# Reshaping a two-helix minibinder

The starting design is a 75-residue minibinder that lays two helices against a nucleotide-binding protein from Methanomicrobiales.

Target: MAPDRNGNPHRVVILLDTNALLIPSRSGVDIFTGLLEMVGAFEPVVPAEVVSELHGLAQGRGKSAAAARFGLTLTSRCRILPKRDEEVPVDEIISLHAGELNCPVLTNDRQLKERLFEEGVPVIVLRNQKRLELIRK

Starting design: SEAQIKKFERRLARFAKNSRQRIRQIEELVKELRRAIASGASEEEKENIRKNIVARILLIEEAALSLIDKARKLN

The predicted pose of the binder on its target:
């Protein structure tokens, strides 16, 4: 086993989608603090395609663009997963990364949750606009 | 249907692979907790390790619930 650079136990990897990165602006919930409380020290990861999606959303005016700009600042705290060559929708990119990393995904997007559940990928959701939880049936 | 059974077999294989990896990670974390206890680590450090162990067990549980759902629908 290669040692962790910090000498700490292995950290669970958690993939954040576009929806997850918009949570702090839309709900006031600090997802990093919430995840830390839930799982302990963890490694947040974001696909490059999600970063690109946020850049697109950030181009306009209004609350949605402002939320996207704040979401982009949050990505500086994450490891950015390399852009994939597959020409598929972002939801499928997320599924491919989560499968390869064997990691859960934080998202409240209904269609993505259903896809991930179908594929056996664990999902973390924001419940009642306050609490992050693993989906239980 | 044969198509459903083949798909379930792939899901089962993936579940087994993913769970084996998580169990290895849990085993490594248990060793880290043993070392932390022996070295007199803070309660905060030990709690962080425990949370990581629990998190991986819960990830196995959630994946199993998905597989249970699929097994019940085999036809």
């Amino acid at each position: 086993m290669a040692p962790d650079r910090n000498g700490n136990p292995h950290r669970v990897v958690i993939l954040l989608d576009t929806n997850a990165l918009l949570i702090p602006s839309r709900s006031g919930v600090d997802i990093f603090t919430g995840l830390l409380e839930m799982v302990g020290a963890f490694e947040p990861v974001v696909p490059a395609e999600v970063v690109s999606e946020l850049h697109g959303l950030a181009q306009g005016r209004g609350k949605s663009a402002a939320a996207a700009r704040f979401g982009l600042t949050l990505t500086s705290r994450c490891r950015i997963l390399p852009k994939r060559d597959e020409e598929v929708p972002v939801d499928e990119i997320i599924s491919l990364h989560a499968g390869e990393l064997n990691c859960p995904v934080l998202t409240n997007d209904r269609q993505l949750k259903e896809r991930l559940f179908e594929e056996g990928v664990p999902v973390i959701v924001l419940r009642n606009q306050k609490r992050l939880e693993l989906i239980r049936k | 249907s044969e198509a459903q059974i083949k798909k379930f077999e792939r899901r089962l294989a993936r579940f087994a692979k993913n769970s084996r990896q998580r169990i290895r990670q849990i085993e490594e974390l248990v060793k880290e907790l043993r070392r932390a206890i022996a070295s007199g680590a803070s309660e905060e450090e030990k709690e962080n390790i425990r949370k990581n162990i629990v998190a991986r067990i819960l990830l196995i549980e959630e994946a199993a619930l998905s597989l249970i759902d699929k097994a019940r629908k085999l036809n």

Binder helix 1 touches target P9, H10, N102 and E118. Helix 2 runs from target V39 and A41, across the nonpolar P104, P122 and L134, to R136 and F117. Below, "position" always refers to the binder, and names such as V39 to the target.

All structures and outcomes are computed, with rankings drawn from predicted interfaces rather than experiments. Each design is made from, and compared with, the best so far, called the working design.

## L to V at position 59, E to I at position 62

How do two branched side chains fare on helix 2? The design ranks far worse, with no reliable placement. The leucine had rested on P104, P122 and L134, and the glutamate had hydrogen-bonded to V123's backbone. Valine may fall short, and isoleucine cannot make that bond.

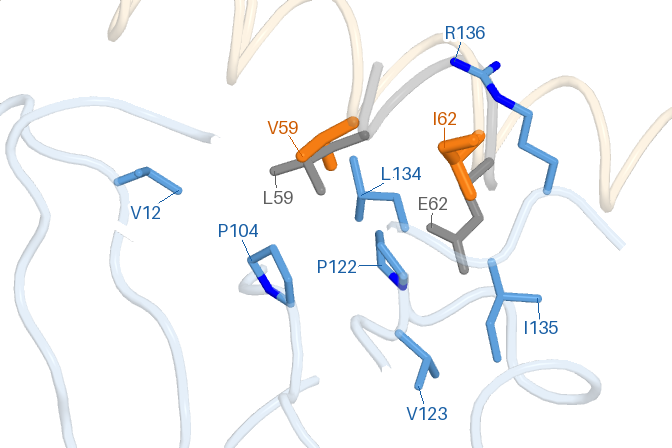
Valine 59 and isoleucine 62 near target P104, P122 and L134, with old side chains gray, new ones orange and target residues blue. Only one of the repeated predictions is pictured each time, with dashes for its possible hydrogen bonds; the text goes by what most predictions agree on, which may be fewer bonds.

## Q to T at position 21, E to Q at position 61

What do these polar replacements do? They rank far worse. Threonine only grazes N102, to which glutamine had hydrogen-bonded, and neutralizing position 61 removes its salt bridge with R136. The binder shifts, losing backbone bonds to V123 and F117.

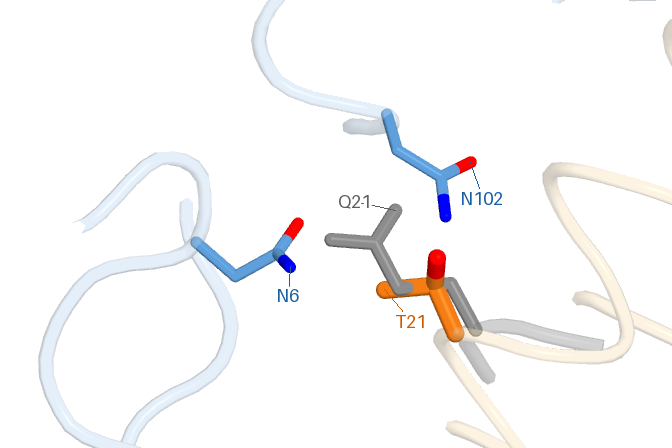
Q to T at position 21, with target N6 and N102.

## E to Y at position 28, L to D at position 65

What if an acid leaves helix 1 and another joins helix 2? The result ranks better and becomes the working design. Tyrosine lies against P9, where glutamate had touched H10. Aspartate settles against K137, which leucine only brushed. Ring packing and charge complementarity could both contribute.

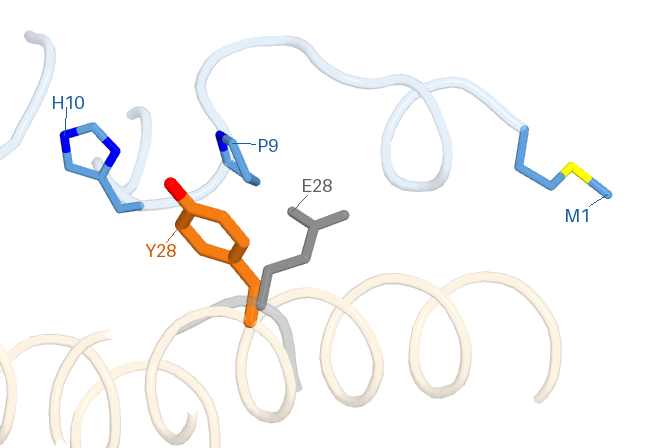
E to Y at position 28, with target P9 and H10.

## Q to V at position 25, D to A at position 69

How do two small nonpolar residues compare? They rank far worse, leaving the placement uncertain. Glutamine had only skimmed P9, while aspartate had rested on F117. These modest contacts do not readily explain so large a drop.

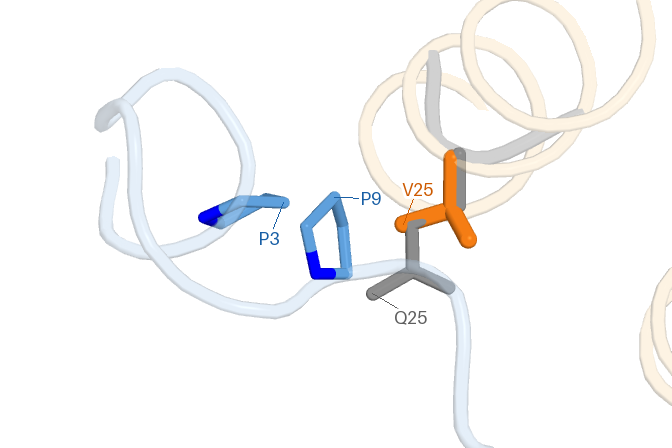
Q to V at position 25, overlaid on the earlier pose, with target P3 and P9.

## R to M at position 24, A to P at position 63

What comes of methionine and proline? This design ranks worse. Position 24 has no lasting contact either way. Proline packs against G120 and P122, beyond alanine's faint touch on G120, but position 69 loses F117. Proline lacks a backbone NH and may distort the helix.

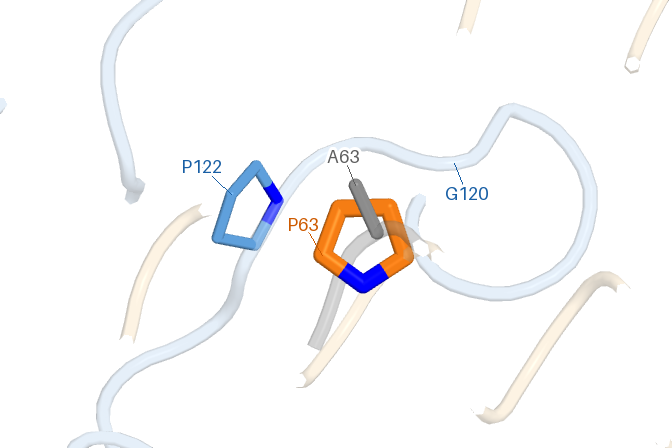
A to P at position 63, with target G120 and P122.

## Q to H at position 21, N to H at position 52

Where do two histidines leave the design? It ranks far worse and finds no dependable pose. Glutamine had bonded to N102, and asparagine to V39's backbone. A rigid ring may not reproduce the bonding geometry of these amides.

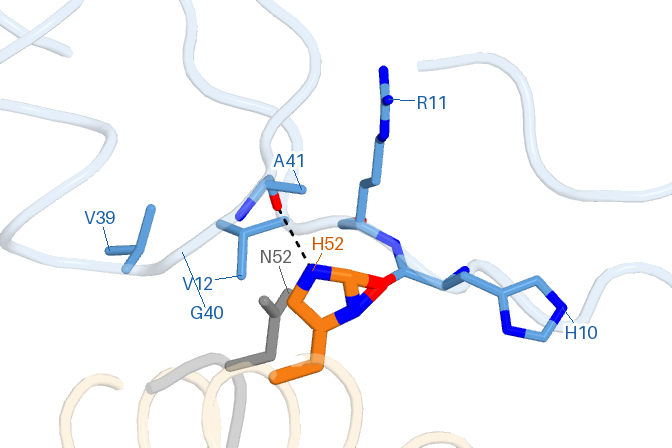
N to H at position 52, with target V39, G40 and A41.

## K to A at position 17, R to A at position 56

What happens when two basic residues become alanine? The design ranks far worse, without a credible pose. Lysine had no regular target partner, but arginine had covered V12 and bonded to the backbones of P9 and R11, making position 56 the likelier cause.

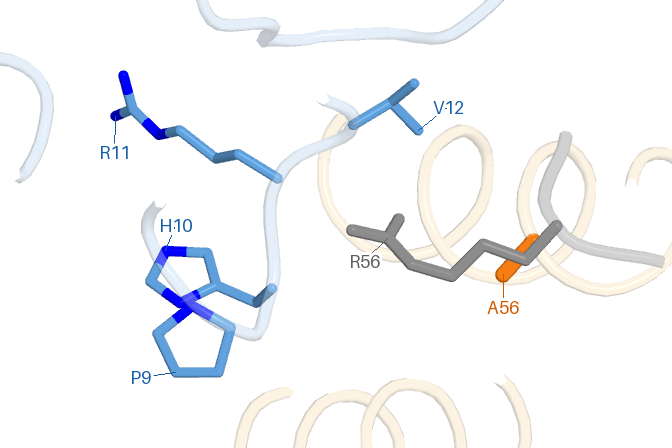
R to A at position 56, with target P9, R11 and V12.

## R to N at position 22, R to V at position 56

How does shortening two arginines turn out? This too ranks far worse, with the pose unresolved. Position 22 had hydrogen-bonded to N102, which asparagine may not reach, and valine may be too short to take over arginine's packing on V12.

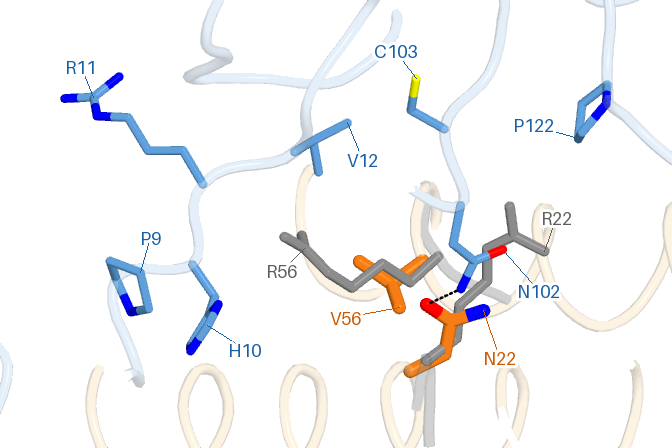
Asparagine 22 and valine 56, with target V12 and N102.

## R to Y at position 22, N to T at position 48

What is the effect of two hydroxyl-bearing residues? The pair ranks far worse and cannot be placed reliably. The original side chains had bonded to N102 and A41's backbone, respectively, and either replacement could disturb that arrangement.

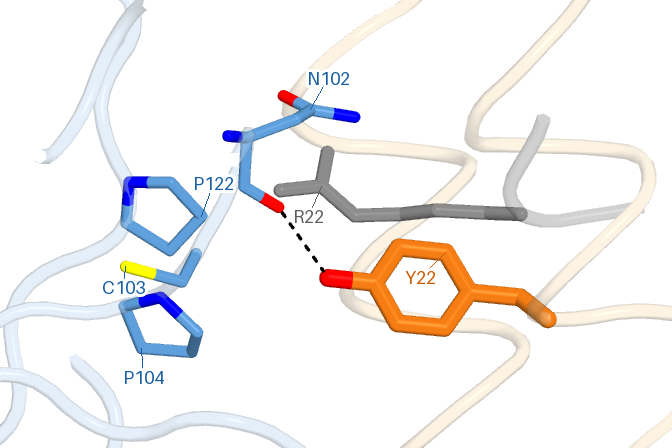
R to Y at position 22, with target N102 and P104.

## R to A at position 56, L to F at position 59

What if one side chain shrinks while a neighbor grows? The design ranks far worse, again lacking a trustworthy pose. Both arginine's hold on V12 and leucine's nonpolar packing are altered. Alanine 56 has already accompanied a similar fall, so this says little about phenylalanine.

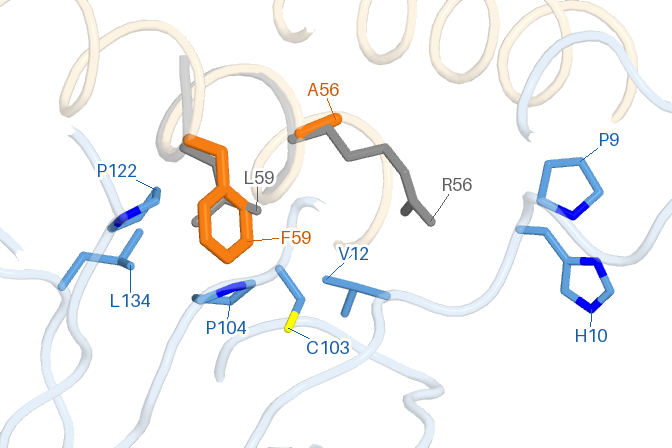
Alanine 56 and phenylalanine 59, overlaid on the earlier pose, with target V12, P104 and L134.

## L to R at position 29, L to Y at position 59

How does trading away two leucines go? It ranks far worse, and no convincing pose emerges. Position 29 had touched H10, and position 59 the nonpolar patch around P104. Crowding or burial of a polar group is plausible at either site.

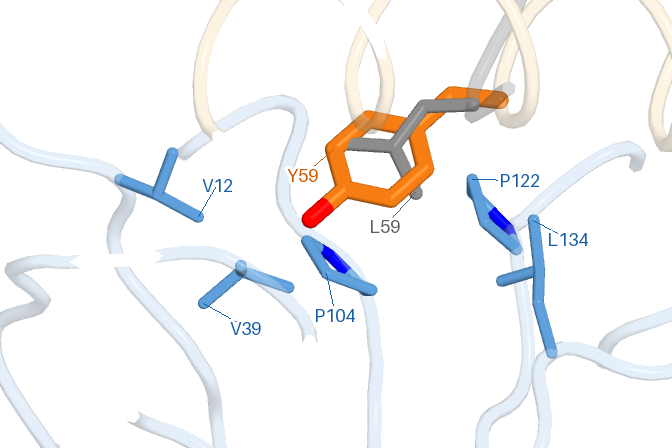
L to Y at position 59, with target P104, P122 and L134.

## R to F at position 24, N to S at position 52

What follows from phenylalanine and serine? This variant ranks far worse. Position 24 still makes no persistent contact. Serine only brushes H10 and V39, losing asparagine's bonds to V39's backbone, while positions 48 and 51 lose their A41 bond and G40 packing. Asparagine seems to secure this stretch.

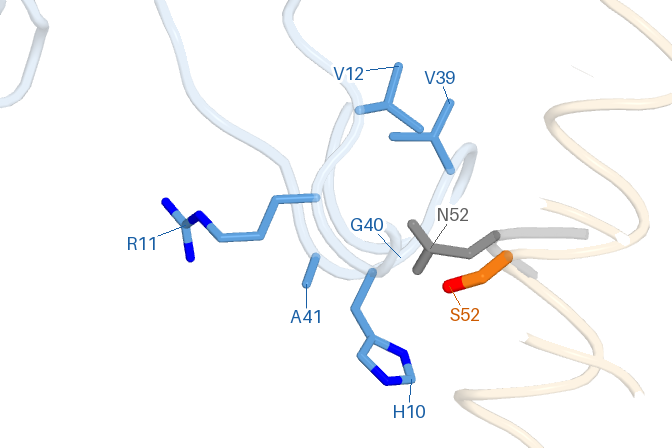
N to S at position 52, with target H10, V39 and A41.

## A to N at position 63, K to H at position 70

How do these helix 2 replacements compare? Together they rank far worse. Asparagine gains a bond to G120's backbone, but histidine gives up lysine's salt bridge with E118. Contacts from position 58 to L134 and position 62 to V123 also disappear, and the losses apparently outweigh the gain.

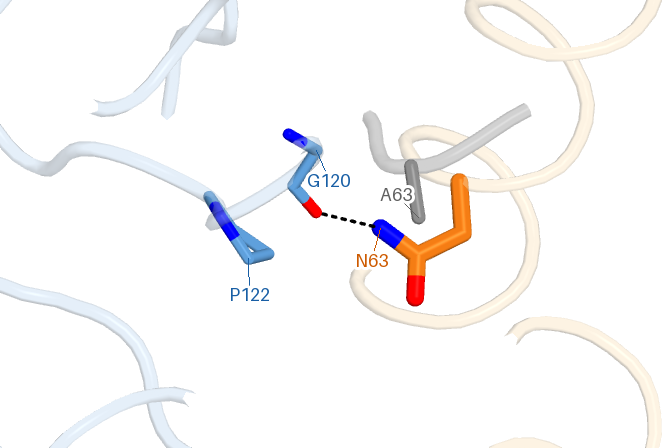
A to N at position 63, with target G120 and P122.

## Q to N at position 25, L to F at position 59

What about a shorter amide with an aromatic ring? This design ranks better and takes over as the working design. Phenylalanine keeps leucine's contacts with P104, P122 and L134 and adds V12, probably filling the patch more completely. Position 25 trades a faint touch on P9 for others on M1 and A2. Unlike the earlier phenylalanine design, this one retains arginine 56.

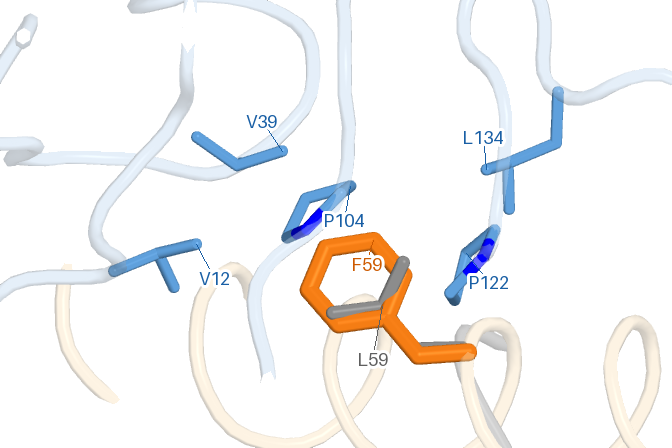
L to F at position 59, with target V12, P104, P122 and L134.

## R to Y at position 56, E to A at position 62

What does removing two opposite charges do? The design ranks better, and both replacements are carried forward. Tyrosine still covers V12 and bonds to the backbones of H10, R11 and V12. Alanine gives up glutamate's V123 bond but nestles against P122 and L134, and aspartate 65 gains a salt bridge with R136. Both new residues may suit this largely nonpolar surface.

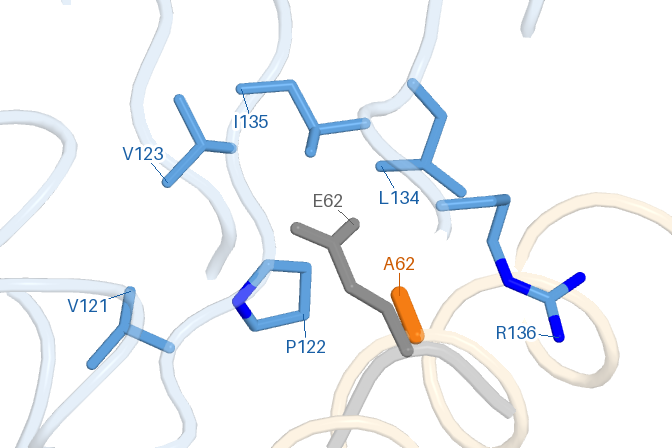
E to A at position 62, with target P122, V123 and L134.

## N to T at position 48, Y to L at position 56

Where do threonine and leucine land? They rank about the same, so the working design stays. Threonine packs on G40 and A41 without asparagine's hydrogen bond. Leucine keeps V12 but loses tyrosine's backbone bonds, while positions 21 and 22 regain bonds to N102. Enough bulk to cover V12 may matter more than bonding at position 56.

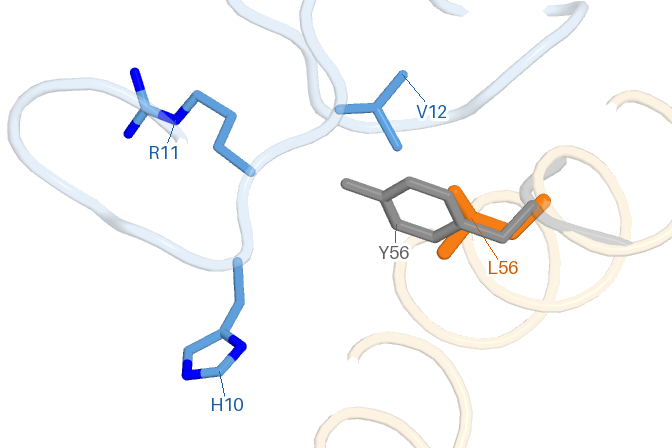
Y to L at position 56, with target H10, R11 and V12.

## N to L at position 52, D to K at position 65

What results from a nonpolar replacement and a charge reversal? The design ranks far worse, with no secure placement. Leucine's side chain cannot make asparagine's bonds to V39 and A41. Lysine puts positive charge where aspartate had met R136 and K137, suggesting repulsion.

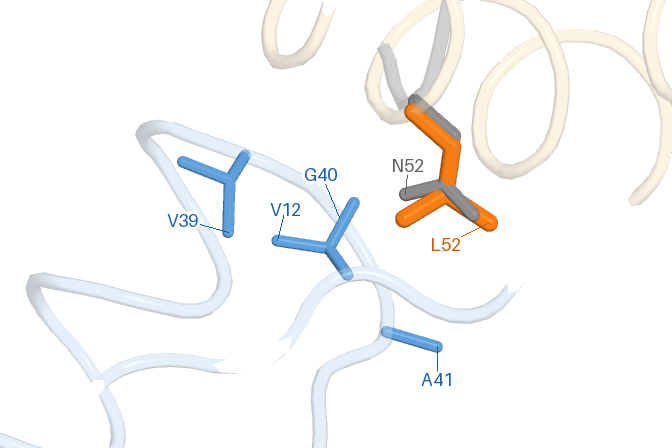
N to L at position 52, overlaid on the earlier pose, with target V39 and A41.

## R to V at position 24, L to Y at position 58

How do valine and tyrosine fare here? The ranking is essentially unchanged, and neither is kept. Position 24 exchanges a glancing contact with M1 for one with H10, and position 58 only skims L134 before and after. Both appear peripheral.

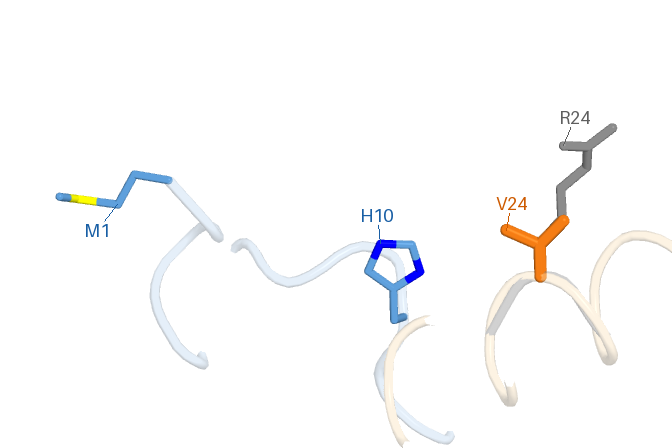
R to V at position 24, with target M1 and H10.

## What this target favors

The best design overall carries asparagine 25, tyrosine 28, tyrosine 56, phenylalanine 59, alanine 62 and aspartate 65. It ranks far better than the start, with a confidently predicted interface.

Final design: SEAQIKKFERRLARFAKNSRQRIRNIEYLVKELRRAIASGASEEEKENIRKNIVAYILFIEAAADSLIDKARKLN

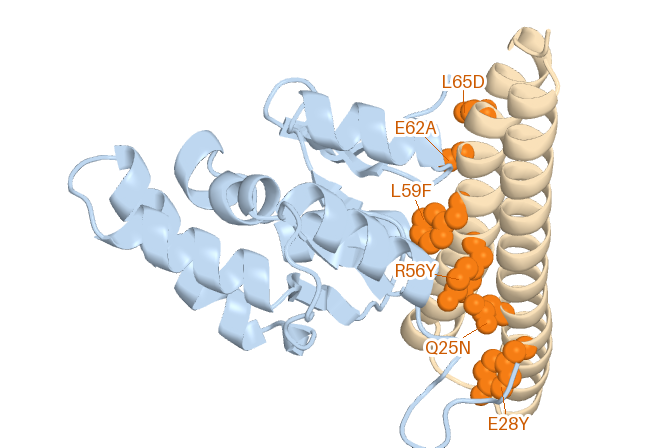
The final complex, with the target pale blue, the binder pale orange and side chains that differ from the start as orange spheres.

The predictions favor a nonpolar center on helix 2: phenylalanine at position 59 spanning V12, V39, P104, P122 and L134, a sizable tyrosine or leucine at position 56 over V12, and alanine at position 62 against P122 and L134.

Around it, they favor asparagine at position 52 for the V39 and A41 backbones, acids at positions 61 and 65 facing R136 and K137, and lysine at position 70 facing E118. On helix 1, arginine 22 bonds to N102, while asparagine 25 and tyrosine 28 meet H10.

Because replacements came in pairs, individual effects remain inferences. The modelled results argue against alanine or valine at position 56, valine or tyrosine at position 59, proline or asparagine at position 63, replacing asparagine 52, and removing or reversing the charges that face R136 and E118.